The binder covers a patch of a bacterial Lrp/AsnC family transcriptional regulator made of an exposed strand, a neighbouring helical stretch and the loops around them. Every structure here is computed, and each change in binding is a prediction rather than a measurement.

The target sequence is: MNKLEQKILKYFQAFPDLALSEIAEKVGMSNSALWKRLRKLECEGFIEGKANILNQDALGLKVTVIAEVKLTKNTTQALDEFEAAVKQHKKILSCYAMSGDSDYLLKIVDKDIKDYEEFLREGLANLPYISSLKSSFALKCVKNSTHLPISS

The 72-residue minibinder starts as: GKKIIRISIVLTIARDDPRKDEIIREYMRLVREIVDEAERNAGGDRVLWNATINFVDEPIEPSVEITIEVSN

In silico complex, binder last:
């Protein structure tokens, strides 16, 4: 990815409400050339989509839990089954396969601790092959950025 | 300055315990009580806590272990 494309992506990510004509002006391109270049970047996989960012606290999702999970076995089948089950729960916002002492790290949101207890009992405790579930509650969201660093 | 109080609460329970749902419910109630009491008594100190459930294949009686660590 060249320096021009990096500059395009920086504006594209930083200013979602900027008209394409404004981005084109800042990077020194015609509108049609910018449009073609953005399509190229999307086809190449640099742009995965668009999403509105909502305020979690204002929506009443007062609890964020970081959960560490260990499984009883690490066979390909066990991992696939666990991952498929995780994908079914809307309250699980992210799931990472981890290097280190835990097999997976989950980020979970819920209205309050009482609702999390229900989700833990009815959802998380029933995930296939689970051997350990460690829940740590986030006390403060210091930073939660969707903006990726783009080298120049 | 202020102290940090770290509380780890660990339930160990047999994976196939027929009382699993009830035991987890009571466990989470216990966790809430411990944390609430610690926060009431903190006097401005910071309380950090986590709750763990270990599911084991052995036919054991459920147990809860509480570890409290204080640091500056």
């Amino acid at each position: 990815m060249n320096k021009l494309e990096q500059k395009i992506l920086k504006y594209f990510q930083a200013f979602p409400d900027l008209a394409l004509s404004e981005i084109a002006e800042k990077v020194g391109m015609s509108n049609s050339a910018l449009w073609k270049r953005l399509r190229k970047l999307e086809c190449e996989g640099f742009i995965e989509g668009k999403a509105n960012i909502l305020n979690q606290d204002a929506l009443g999702l007062k609890v964020t839990v970081i959960a560490e999970v260990k499984l009883t076995k690490n066979t390909t089948q066990a991992l696939d089954e666990f991952e498929a089950a995780v994908k079914q729960h809307k309250k699980i916002l992210s799931c990472y396969a981890m290097s280190g002492d835990s097999d997976y790290l989950l980020k979970i949101v819920d209205k309050d601790i009482k609702d999390y207890e229900e989700f833990l009992r009815e959802g998380l405790a029933n995930l296939p092959y689970i051997s350990s579930l460690k829940s740590s509650f986030a006390l403060k969201c210091v930073k939660n950025s969707t903006h990726l660093p783009i080298s120049s | 300055g202020k102290k940090i109080i770290r509380i780890s609460i660990v339930l160990t329970i047999a994976r196939d315990d027929p009382r699993k749902d009830e035991i987890i419910r009571e466990y989470m109630r216990l966790v809430r009580e411990i944390v609430d009491e610690a926060e009431r008594n903190a006097g401005g100190d910071r309380v950090l806590w986590n709750a763990t459930i270990n599911f084991v294949d052995e036919p054991i009686e459920p147990s809860v272990e509480i570890t409290i660590e204080v640091s500056n």

The binder's second strand pairs with the target's strand through backbone hydrogen bonds from Ala51, Ile53 and Phe55 to the target's Ser135, Leu133 and Ser131. Its first helix lies against the target's Glu117 and Arg121. Each mutant is compared with the parent sequence, meaning the best design so far.

Should the M28Y+R32M mutant bind the target worse than the parent sequence? No, it is predicted to bind better, and it becomes the parent. In the binder's first helix, Met28 rested only on the target's Glu117, whereas Tyr28 also reaches Ile113 and Leu120. Met32 settles against Ile113, which Arg32 only grazed, and the binder's Trp49 joins it there. Fuller cover of these nonpolar side chains probably helps, though the two substitutions cannot be credited separately.

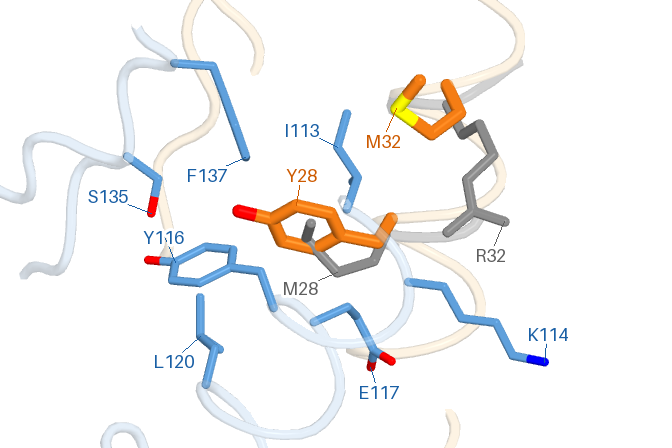
M28Y+R32M is shown near the target's Ile113, Glu117 and Leu120, with old side chains gray, new ones orange and target residues blue. The close-ups each come from a single predicted structure, whose polar contacts are dashed; the text follows the consensus of the predictions, so the two can differ.

Does R25I+Y28H give the binder better affinity? No, predicted affinity is far poorer. The smaller, more polar His28 keeps the target's Glu117 but loses Ile113 and Leu120. Ile25 removes a positive charge near the target's Arg121, but gives up Glu117. Uncovering the nonpolar patch is a likely cost.

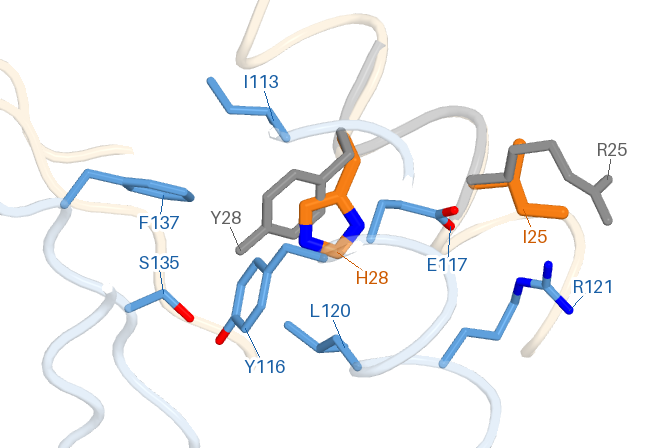
R25I+Y28H is shown with the target's Ile113, Glu117, Leu120 and Arg121.

How does K20V+I24F change binding? It sharply erodes predicted binding. On the first helix, Val20 loses the lysine's faint contact with the target's Ala125 and Asn126, while Phe24 lies against Arg121 as isoleucine did. The binder's Ile53 also leaves the target's Leu120. The ring may be too bulky, but these small contact changes do not explain so large a drop.

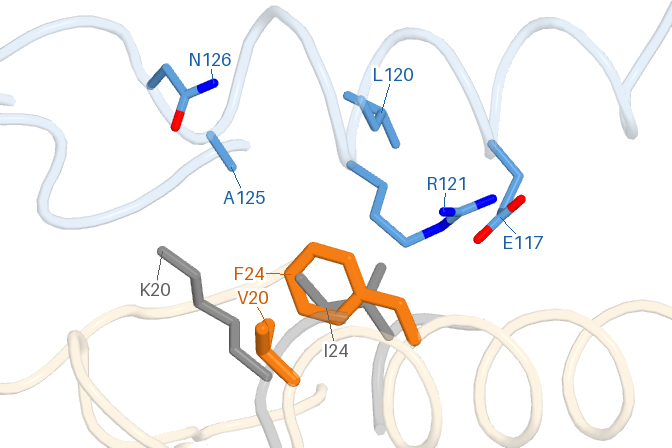
K20V+I24F is shown with the target's Leu120, Arg121, Ala125 and Asn126.

Is the S63G mutant a stronger binder? No, it is predicted to bind about as well, and the parent stays. Neither residue at this third-strand position holds a contact with the target. The binder's Ile24 gains the target's Glu117, and Ile53 again leaves Leu120, so losing that contact need not be costly.

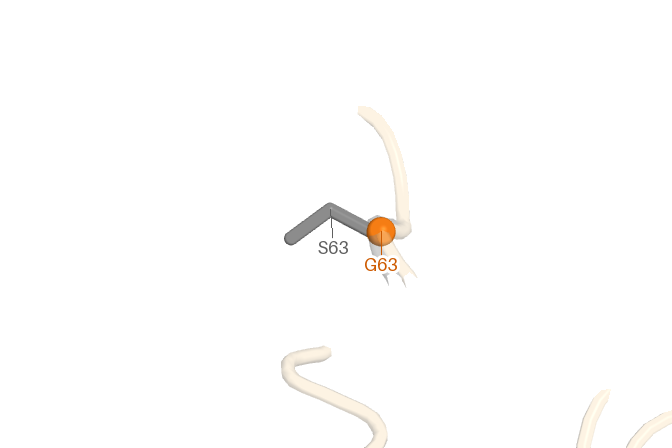
S63G is shown with no target residue close enough to draw.

Should we expect Y28E+M32W+I53L+F55I to bind worse than the parent? Yes, the prediction is far worse. Glu28 forms a salt bridge with the target's Arg121, but sits near the like-charged Glu117 and abandons Ile113 and Leu120. The binder's Trp32 and Trp49 both miss Ile113. On the pairing strand, Leu53 and Ile55 keep their backbone bonds, but Leu53 loses Leu120. One salt bridge apparently cannot repay so much lost nonpolar contact.

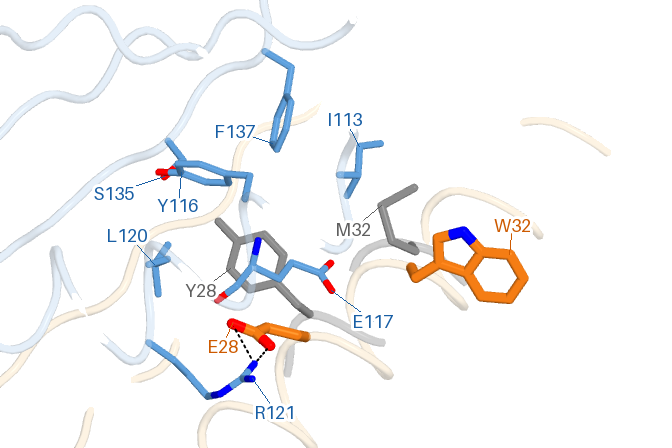
Y28E+M32W, two of the four substitutions, is shown with the target's Ile113, Glu117, Leu120 and Arg121.

Does D21L improve affinity for the target? No, predicted affinity is poorer. Both aspartate and leucine at this helix position lie against the target's Arg121. Leucine offers neither a negative charge nor a hydrogen-bond acceptor, so the arginine may prefer a polar neighbour here.

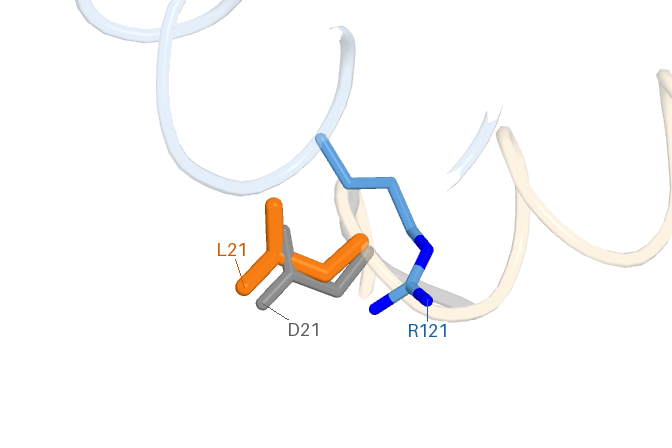
D21L is shown beside the target's Arg121.

What does D21H+F55K do to binding? Predicted binding falls steeply, and the mutant cannot be placed reliably on the target. In the parent, the binder's Asp21 meets the target's Arg121, and Phe55 covers Ala125 and Ile130. A charged lysine seems ill suited to that nonpolar spot, though histidine may share the blame.

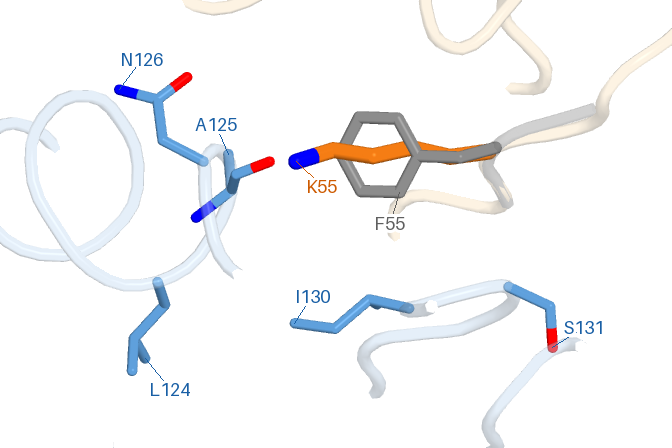
F55K is shown near the target's Ala125, Ile130 and Ser131, with the mutant laid onto the earlier design's pose.

Is R15N+K20Y a stronger binder? No, it is predicted to be much weaker, with no dependable placement on the target. The parent's loop residue Arg15 hydrogen-bonds to the backbone of the target's Ile130, and Lys20 brushes Ala125 and Asn126. Asparagine may be too short for the first role, or tyrosine too bulky for the second.

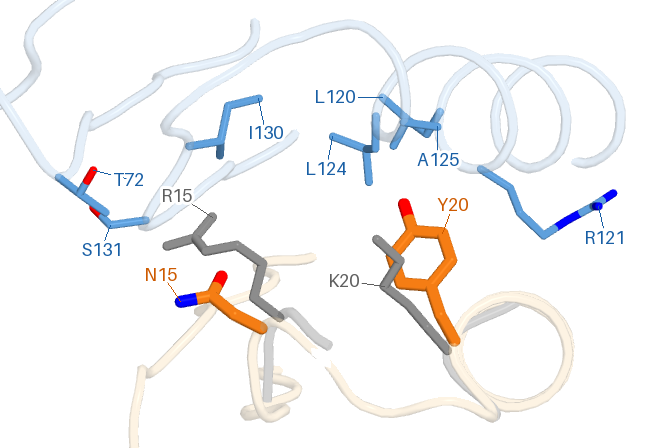
R15N+K20Y is shown with the target's Arg121, Ala125 and Ile130.

Should the R25K mutant bind worse than the parent? No, it is expected to bind about the same, and is not kept. Lys25 still lies against the target's Arg121 but loses Glu117. Arginine itself therefore seems dispensable here, at least when another long, positive side chain replaces it.

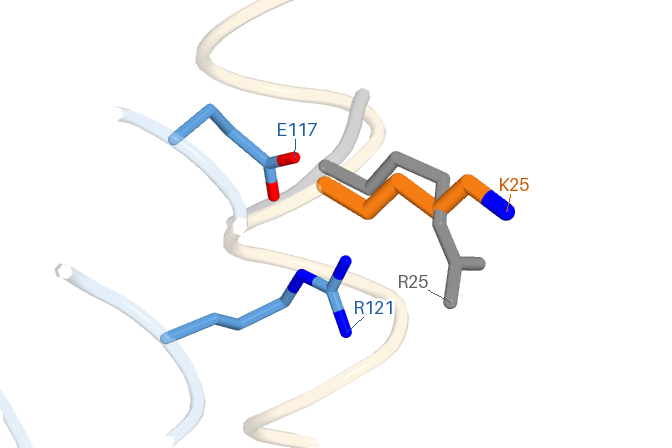
R25K is shown with the target's Glu117 and Arg121.

Does R29D give better affinity than the parent has? Yes, predicted affinity is better, and this substitution is carried forward. Neither arginine nor aspartate at this helix position makes a lasting contact with the target, so the contacts do not explain the gain. An effect on overall charge or on the binder's own helix is possible.

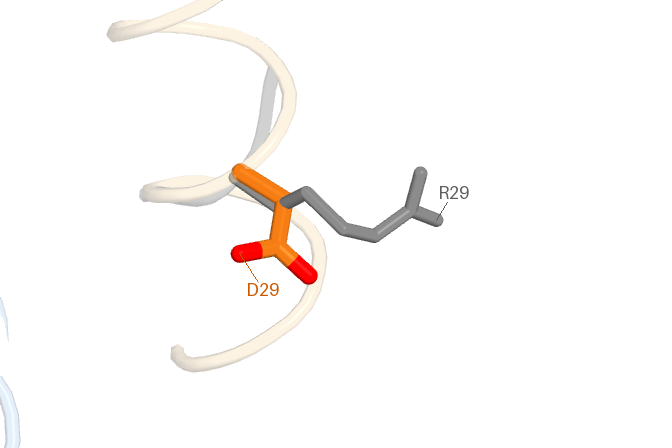
R29D is shown with no target residue near enough to appear.

How does R15S+K20I+I24Y+R25W affect binding? It greatly weakens predicted binding and leaves the complex's arrangement uncertain. Serine shortens the binder residue that reached the target's Ile130 backbone, and isoleucine removes the amine near Asn126. Two large rings replace the side chains facing Arg121. Crowding is plausible, but no single cause can be picked out.

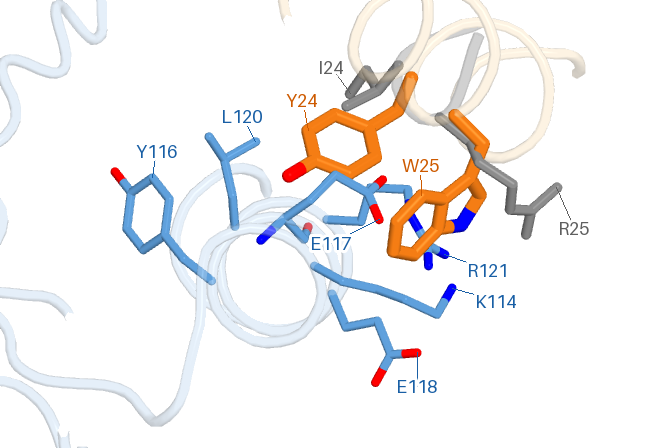
I24Y+R25W is shown near the target's Glu117, Leu120 and Arg121, with the mutant superposed on the earlier design's pose.

Is the Y28M+W49F mutant a stronger binder? No, it is predicted to be weaker. Met28 touches only the target's Glu117, giving up Ile113 and Leu120. On the pairing strand, Phe49 keeps the target's Phe137 but lacks tryptophan's contact with Ile113. Both changes withdraw from Ile113, again suggesting that covering it matters.

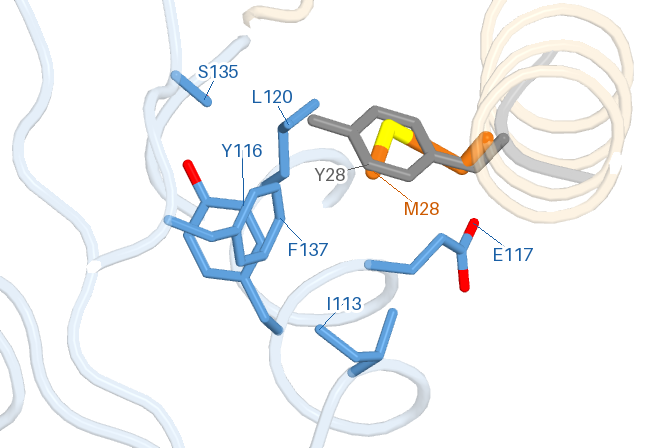
Y28M is shown with the target's Ile113, Glu117 and Leu120.

Should R15S+R25A+W49V+F55W bind worse than the parent? Yes, it is predicted to bind much worse. Ser15 loses the bond to the target's Ile130, Ala25 barely reaches Glu117, and Trp55 shifts from Ala125 toward Ser132 and Leu133. Val49 makes a backbone bond to Phe137 but loses tryptophan's packing. The binder's Val31 and Val35 pick up contacts around Phe137, while Ile24 and Ile53 lose the target's Arg121 and Leu120. The rearranged interface seems to give up more than it gains.

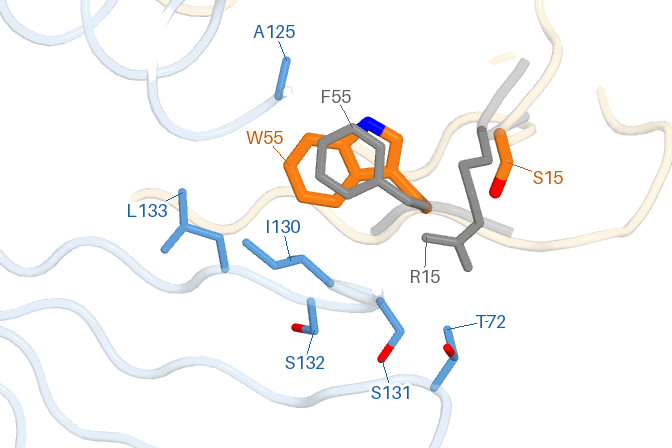
R15S+F55W is shown with the target's Ala125, Ile130, Ser132 and Leu133.

Does K20R+I24L+Y27F+N50S raise affinity? No, predicted affinity is about equal, so the parent stands. Arg20 hydrogen-bonds to the target's Asn126, Leu24 keeps Arg121, and position 27 stays off the interface. Ser50 retains the target's Lys134 but loses Ser136, while the binder's Tyr28 adds Tyr116 and Phe137. These conservative changes may be individually harmless or may offset one another.

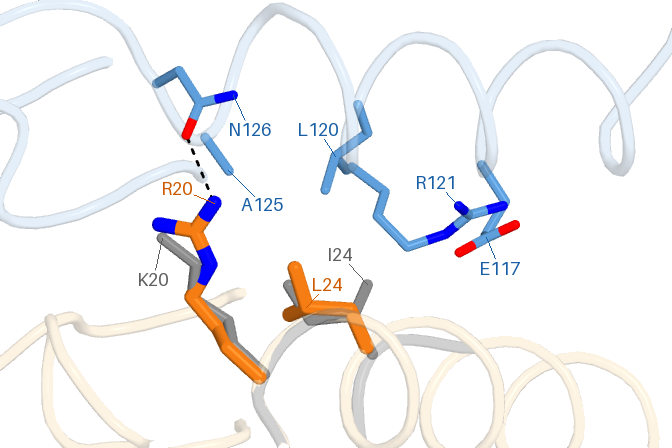
K20R+I24L is shown with the target's Arg121, Ala125 and Asn126.

What effect does I9F+V10T+R15Y+D21S have on binding? It boosts predicted binding, and the mutant becomes the parent. Where Arg15 bonded to the target's Ile130 backbone, Tyr15 packs against that residue and hydrogen-bonds to the backbone of Asn126 and Leu127. Ser21 hydrogen-bonds to Arg121, which Asp21 only skimmed in this parent. The binder's Lys20 now bonds to Ala125 and Asn126. Positions 9 and 10, on the first strand, stay clear of the target. The new bonds are a plausible cause, though no substitution is tested alone.

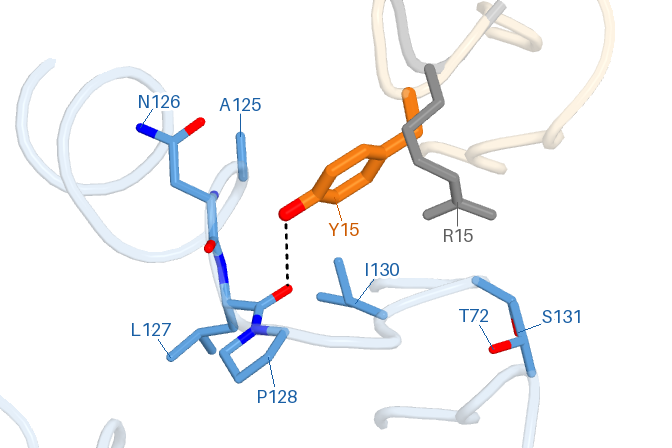
R15Y is shown with the target's Asn126, Leu127 and Ile130.

Is the Y28L mutant a stronger binder? No, it is predicted to be far weaker, and no reliable bound arrangement emerges. The parent's Tyr28 spans the target's Ile113, Glu117 and Leu120. Leucine is nonpolar too, but shorter and branched, so reach and shape probably matter beyond greasiness.

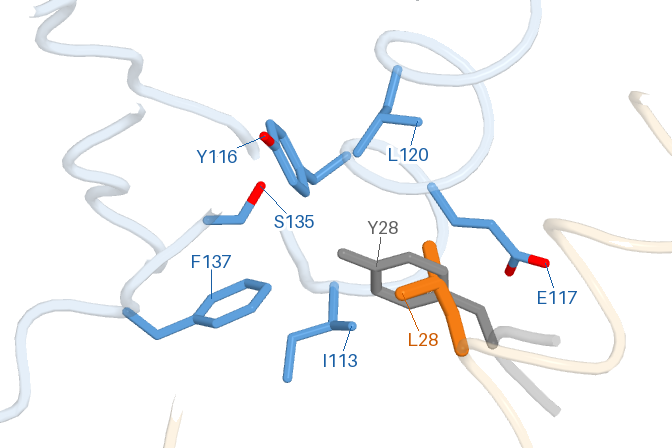
Y28L is shown with the target's Ile113, Glu117 and Leu120.

The best design overall carries I9F+V10T+R15Y+D21S+M28Y+R29D+R32M. It is predicted to bind far better than the start, with a confidently modelled interface.

Its sequence is: GKKIIRISFTLTIAYDDPRKSEIIREYYDLVMEIVDEAERNAGGDRVLWNATINFVDEPIEPSVEITIEVSN

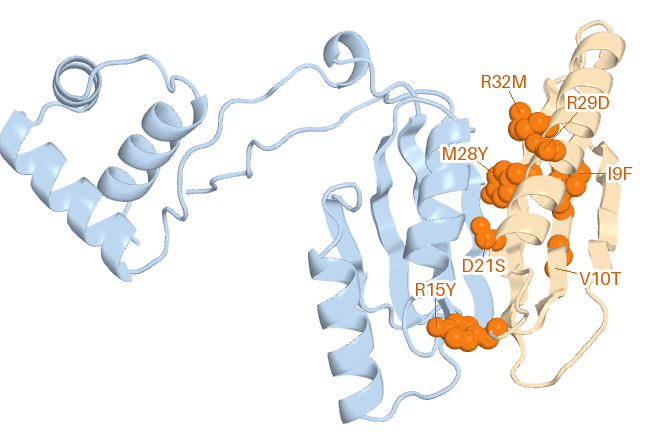
The final complex shows the target in pale blue and the binder in pale orange, with side chains that differ from the start as orange spheres.

The predictions favor a binder that pairs with the target's strand through positions 51, 53 and 55 and covers the nonpolar surface beside it. Tyrosine at binder position 28 has the clearest support, spanning the target's Ile113, Glu117 and Leu120. Met32 and Trp49 complete the cover of Ile113, and Phe55 sits on Ala125 and Ile130.

Near the target's Arg121, they favor a small polar residue at binder position 21, isoleucine or leucine at 24, and arginine or lysine at 25. Toward the target's Asn126, they favor long side chains that donate hydrogen bonds, such as tyrosine at 15 and lysine or arginine at 20. Aspartate at 29 helps without any evident contact.

The clearest things to avoid are leucine at 21 or 28, each predicted to weaken binding on its own. Other replacements for Tyr28, rings at 24, short side chains at 15 and lysine at 55 also accompany predicted losses, but only in combination, so those warnings are less certain.